Designing a minibinder against ribosomal protein bL9

The target is large ribosomal subunit protein bL9 from Buchnera aphidicola.

Target sequence: MKVILISKVYNIGLIGDEVEVNAGYARNFLIPSGKAVIANKKNLDILHEQRKQKAQESYNKFVLSKAKAEKIKSLQPIIIFSKSGEGGKLFGSIGIRDIIKSIRILGIKLNKSDFKLPSGTLRTIGEHVVLFNPHKDVCENITLKIVSER

Starting binder: DDDDDDFEDLFDRLRYLLKLMAYYFRNKREGNDADAEEALKLFRKYFRVFIEKFLEVLEKRRRRQ

Structure prediction before any mutation:
Amino acid sequence: MKVILISKVYNIGLIGDEVEVNAGYARNFLIPSGKAVIANKKNLDILHEQRKQKAQESYNKFVLSKAKAEKIKSLQPIIIFSKSGEGGKLFGSIGIRDIIKSIRILGIKLNKSDFKLPSGTLRTIGEHVVLFNPHKDVCENITLKIVSER
Amino acid sequence: DDDDDDFEDLFDRLRYLLKLMAYYFRNKREGNDADAEEALKLFRKYFRVFIEKFLEVLEKRRRRQ
Repeated sequence: MKVILISKVYNIGLIGDEVEVNAGYARNFLIPSGKAVIANKKNLDILHEQRKQKAQESYNKFVLSKAKAEKIKSLQPIIIFSKSGEGGKLFGSIGIRDIIKSIRILGIKLNKSDFKLPSGTLRTIGEHVVLFNPHKDVCENITLKIVSER
Repeated sequence: DDDDDDFEDLFDRLRYLLKLMAYYFRNKREGNDADAEEALKLFRKYFRVFIEKFLEVLEKRRRRQ
């Protein structure tokens, strides 16, 4: 009996796999427990349409993320004003939340997960490089310039 | 509420533009011409973004008549 897995099943396969299994196992366990559906034409057509739609969604996310990265790159260096003391040390620190707020002022909506701080929070005046990673296949170094606010 | 958020966003953008302008003049006074030019380039870009947002807010309010 052929079934389509809708969850990972140990020793059988992964989500979306069409597999041949014992008919009793399918009817008495996999299908009733919601781990598989019958591999008929209707269910195969649904699966293929879902795969096509998911591929399109993935591509759309990539395109949007790449466009966002190009816009941020065109605004480099991102200047952030912060209060500092002697020797160029900030009174506080600049974290991901502060970076996102500064870029939102420039008209770009971002998520906290889009940025990574490889060296941790920023504590000094000057140029810093942060990682903009809005998508697994979109990763750019963005230059920030922290300037003393008087 | 929605209108208050739009005005606060516009005000935050305006504050940033003023800080860029002050930074430009500080660098010009100190002879840091490269940093001043950098500030001016960013000011031009951010001013356009501010104007676009301002016009967007005005159009949004007009549609709520």

All structures and binding effects described here are predicted by computation, and none has been measured.

1. In the starting design, our first incumbent, Y46 on helix 2 rests against target L106. What does Y46→H do? Result: Predicted binding is about the same, and the incumbent stays. Histidine still meets L106, so a smaller ring seems sufficient for this contact.

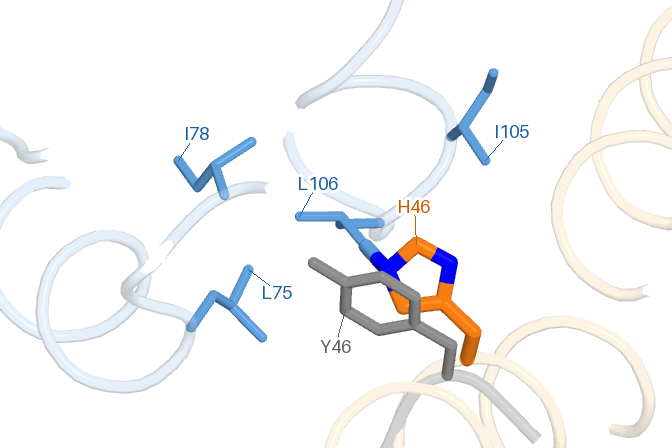
Y46→H near target L75, I78, I105 and L106, with the old side chain gray, the new one orange and target residues blue. Dashes in these pictures mark polar contacts in a single prediction; the text counts only contacts that most of the models share.

2. Binder L20, on helix 1, lies against target F81. How does the shorter side chain of L20→V fare? Result: The variant is a better predicted binder and becomes the incumbent. Valine keeps the F81 contact, while binder Y16 gains target L106, binder L42 gains target P77, and binder Y46 hydrogen-bonds to the target backbone at L75. Binder R13 loses its hydrogen bond to target I105. The smaller side chain may let both helices settle more favorably.

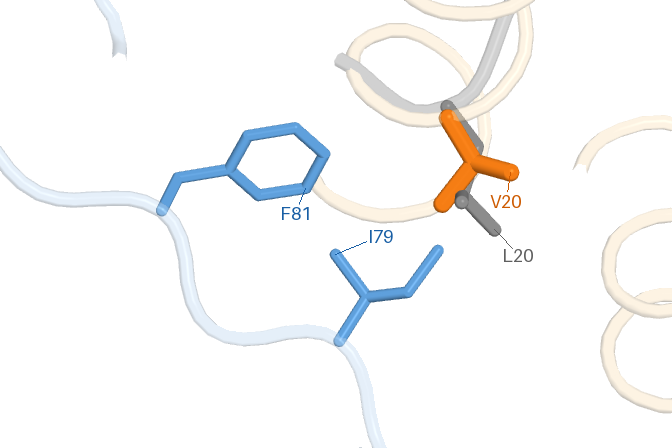
L20→V beside target I79 and F81.

3. On helix 1, Y16 hydrogen-bonds to the backbone of target I79 and touches target F81, I105 and L106. What happens with the larger ring of Y16→W? Result: It underperforms in silico. Tryptophan keeps these contacts, but on helix 2, L42 leaves target P77 and K45 loses its hydrogen bond to target S74. The extra bulk may shift the binder, at a cost that new salt bridges to target R104 do not repay.

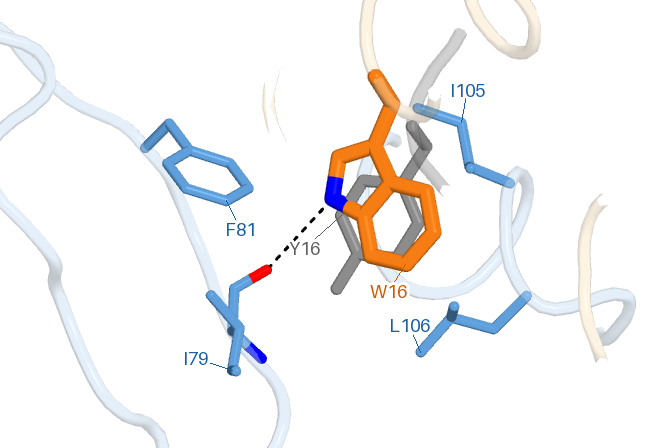
Y16→W with target I79, F81, I105 and L106.

4. L42, on helix 2, sits against target P77 and I79. What follows from L42→Y? Result: A large predicted loss. Tyrosine touches target I78 and I79, and binder Y46 loses its hydrogen bonds to the target backbone at P77 and I79. The rigid ring probably crowds its neighbor out of position.

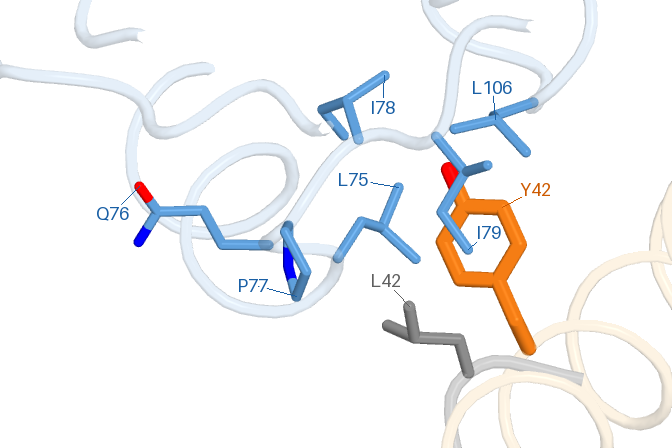
L42→Y near target P77, I78 and I79.

5. In the incumbent, Y46 touches target L75 and L106 and hydrogen-bonds to the target backbone at L75, P77 and I79. How does Y46→R compare? Result: This is a far poorer predicted binder. Arginine keeps only the L106 contact, and binder Y16 loses target I105 and L106. A flexible, charged side chain seems ill suited to a greasy patch that accepts the rings of tyrosine and, earlier, histidine.

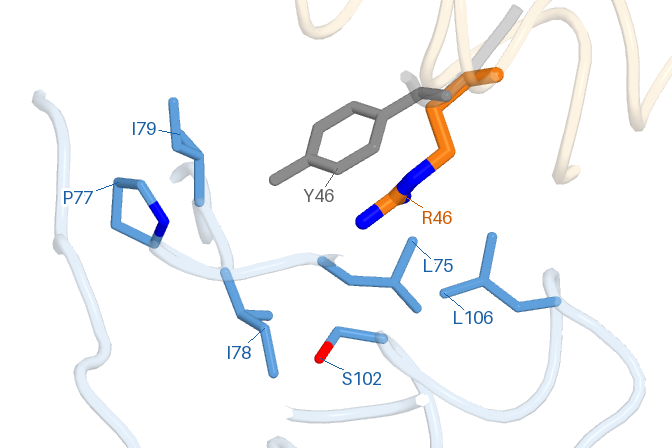
Y46→R among target L75, P77, I79 and L106.

6. E38, on helix 2, forms a salt bridge with target K145 but lies near the like charge of target E127. What does the uncharged ring of E38→F bring? Result: The variant underperforms badly in silico. Phenylalanine lies on target P77 and I79, the salt bridge is gone, and binder L42 loses P77. Removing the repulsion apparently cannot make up for the lost charge pair, the added bulk, or both.

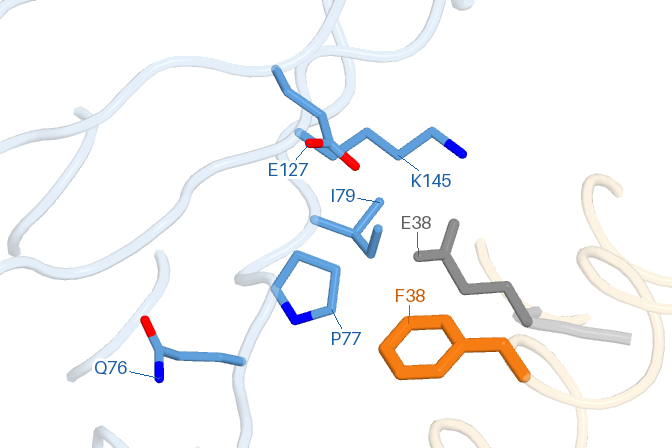
E38→F with target P77, I79, E127 and K145.

7. K19, on helix 1, lies along target F81 and pairs with target E149. What is the effect of K19→W? Result: The predicted loss is large. Tryptophan touches both residues but cannot form the salt bridge. Lysine probably suits this site because it offers a hydrocarbon stem to the ring and a positive tip to the acid.

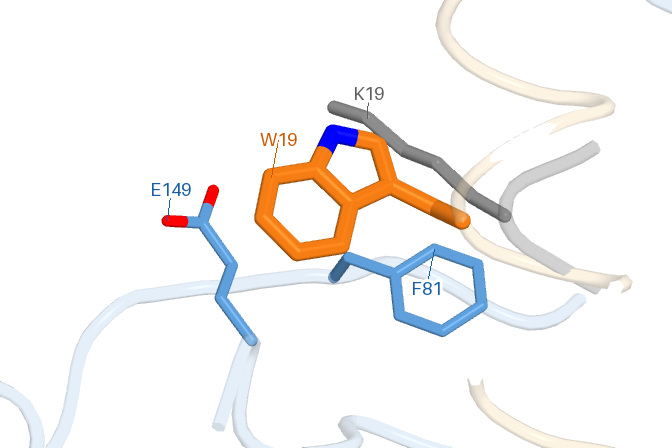
K19→W beside target F81 and E149.

8. Return to binder L42, against target P77 and I79. How does the flexible chain of L42→M do? Result: It performs about as well in silico, so leucine stays. Methionine keeps both contacts and adds target L75 and Q76, while binder K45 loses L75. An unbranched chain seems able to adapt here, though touching more residues brings no clear benefit.

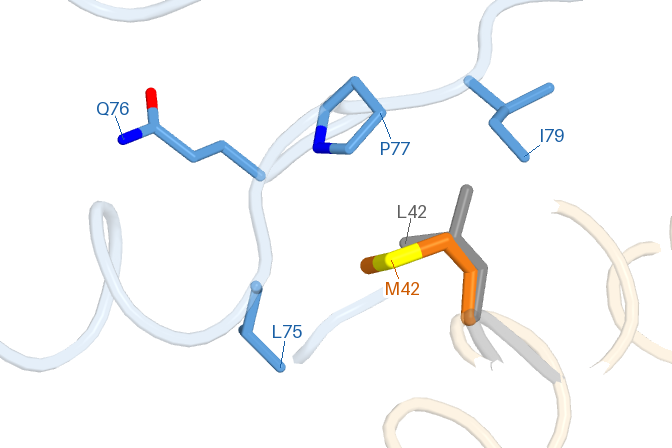
L42→M with target L75, Q76, P77 and I79.

9. Binder Y46 combines backbone hydrogen bonds with packing against target L75 and L106. What about the small, polar side chain of Y46→N? Result: The variant is a poorer predicted binder. Asparagine only grazes target I105 and L106 and makes none of those hydrogen bonds. It is probably too short and polar to stand in for a ring.

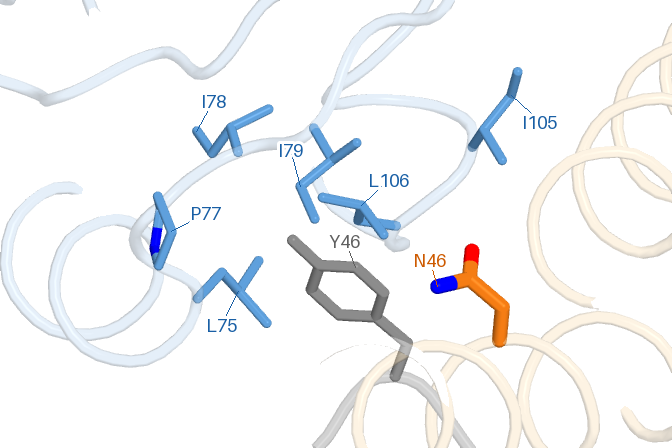
Y46→N near target L75, P77, I79, I105 and L106.

10. L42→F gives the binder a ring without a hydroxyl where leucine meets target P77 and I79. How does it fare? Result: A predicted loss. Phenylalanine touches target L75, I79 and L106, while binder Y46 loses its packing on L75 and its hydrogen bonds at target L75 and P77. Both aromatic replacements disturb Y46, which suggests competition for the same space.

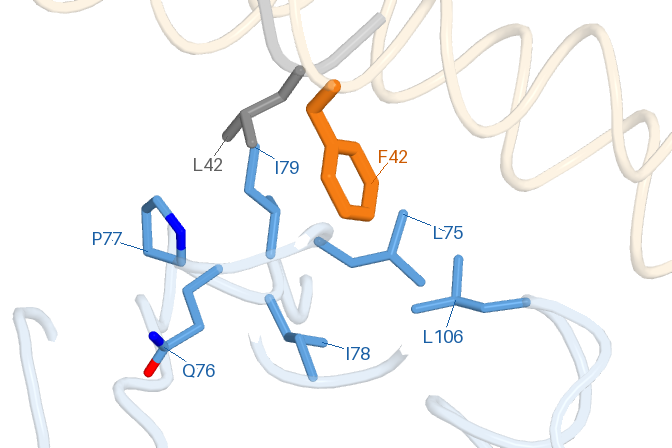
L42→F among target L75, P77, I79 and L106.

11. R13, on helix 1, rests on target I105. What does removing its charge with R13→M do? Result: The variant outperforms the incumbent in silico and takes its place. Methionine lies against target L106, and binder K45 gains a hydrogen bond to the backbone of target Q76, although a few contacts elsewhere lapse. A nonpolar side chain plausibly suits this hydrophobic end of the target helix better than a charged one.

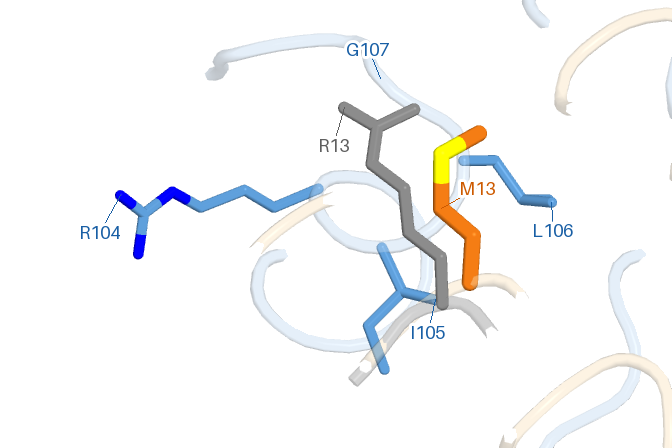
R13→M beside target R104, I105, L106 and G107.

12. F54, on helix 2, has no lasting contact with the target. Does F54→L matter? Result: The prediction is essentially unchanged, and phenylalanine stays. Leucine makes no lasting contact either, which likely explains the tie.

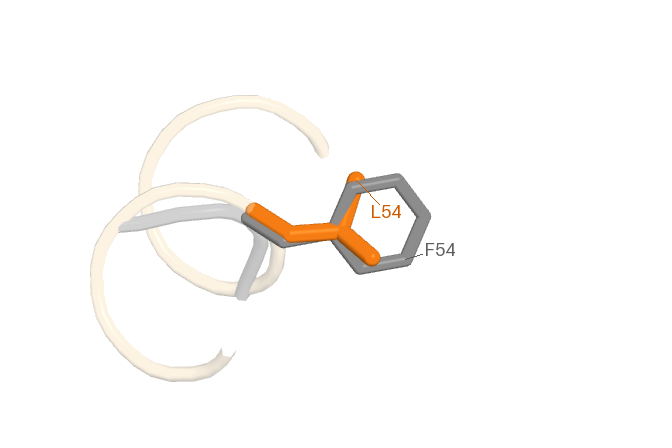
F54→L, with no target residue near enough to be drawn.

13. Binder L42 still covers target P77 and I79. What if L42→A removes most of the side chain? Result: There is no clear predicted gain or loss, and leucine is kept. Alanine only brushes I79, while binder E38 picks up P77 and binder Y23 picks up target F81. Avoiding a bulky ring here seems to matter more than filling the space.

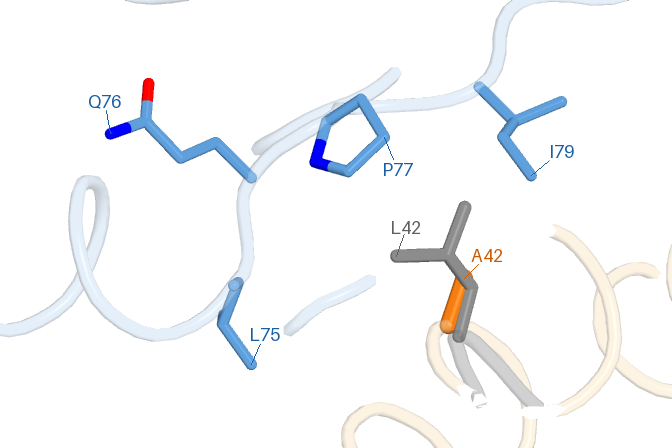
L42→A near target P77 and I79.

14. A22, on helix 1, makes no persistent target contact. What comes of A22→G? Result: The two designs are about level in silico, so alanine remains. Glycine also stays clear of the target, and its usual cost to helix stability does not show in this prediction.

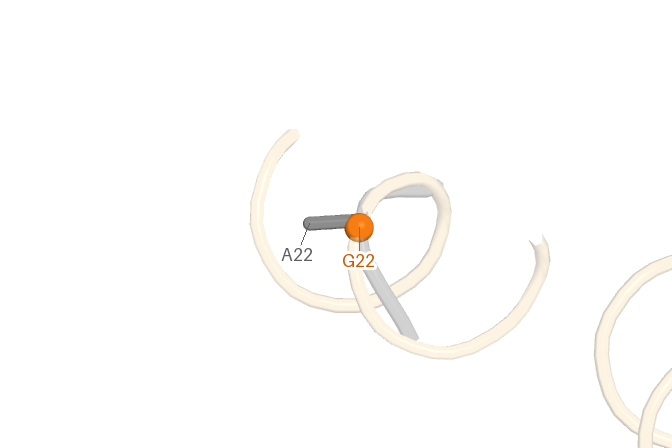
A22→G, with no target residue within drawing range.

15. Binder E38 still pairs with target K145, close to target E127. How does E38→Y, a ring able to hydrogen-bond, perform? Result: It is a much poorer predicted binder. Tyrosine lies on target P77 and I79 and bonds to the P77 backbone, but the salt bridge disappears, and binder L42 and Y46 lose their contacts with P77. As with phenylalanine, the ring seems to take over its neighbors' site while giving up a useful charge.

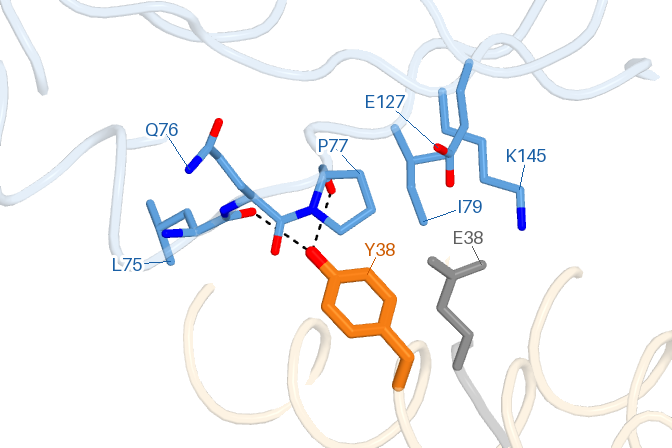
E38→Y with target P77, I79, E127 and K145.

16. K41, on helix 2, does not consistently reach the target. Does K41→N change anything? Result: Predicted binding holds roughly steady, and lysine stays. Asparagine has no lasting contact either, and binder Y46 regains its hydrogen bond at target L75 without clear benefit.

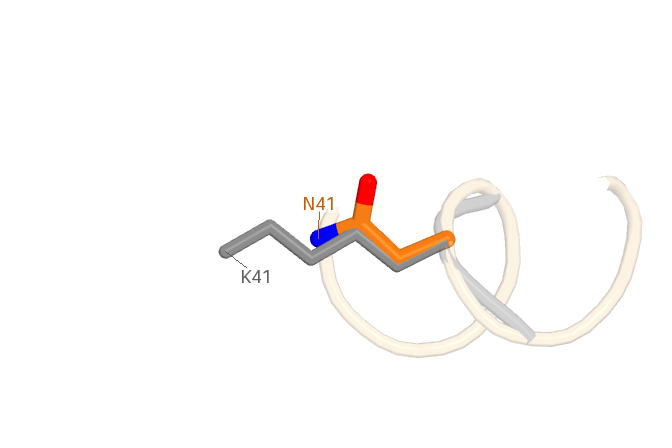
K41→N, with no target residue close enough to show.

17. K45, on helix 2, hydrogen-bonds to the target backbone at S74 and Q76 and lies against target L75. What does K45→R do? Result: The variant ties in silico, and the incumbent stands. Arginine makes the same contacts, so either long, positive side chain appears to serve.

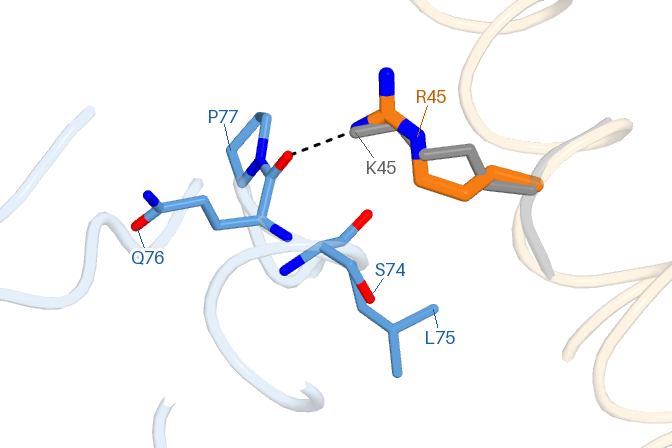
K45→R beside target S74, L75 and Q76.

The best design is the variant from step 11, carrying R13→M/L20→V. It is a far better predicted binder than the starting design, and its interface is modelled with confidence.

Final binder: DDDDDDFEDLFDMLRYLLKVMAYYFRNKREGNDADAEEALKLFRKYFRVFIEKFLEVLEKRRRRQ

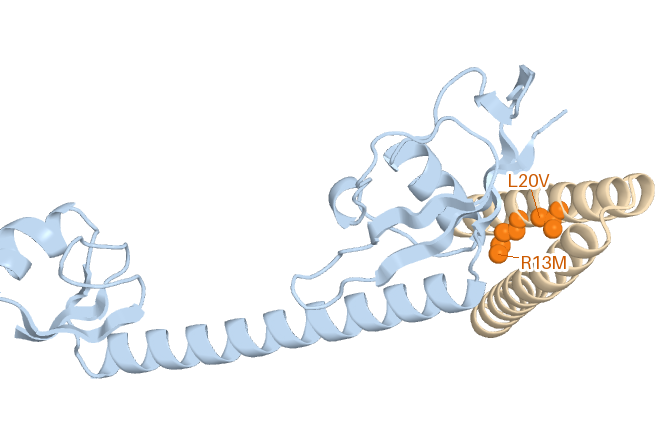
The final complex, with the target pale blue, the binder pale orange and the replaced side chains at 13 and 20 as orange spheres.

What does this target want from a binder? The predictions favor well-fitted nonpolar contact with its L75, P77, I79, F81, I105 and L106. On binder helix 1, that means methionine over arginine at 13, valine over leucine at 20, and tyrosine over tryptophan at 16. On helix 2, they favor a ring at 46, where tyrosine also bonds to the target backbone, and a nonaromatic side chain at 42, where leucine, methionine and alanine all serve.

Around this core, the predictions favor keeping binder K19 paired with target E149, binder E38 paired with target K145, and lysine or arginine at binder position 45. Binder Y23, R26, D35 and V49 also contact the target but remain untested, while positions 22, 41 and 54 tolerate the replacements tried. The choices to avoid, by these predictions, are tryptophan at 16 or 19, phenylalanine or tyrosine at 38 or 42, and arginine or asparagine at 46.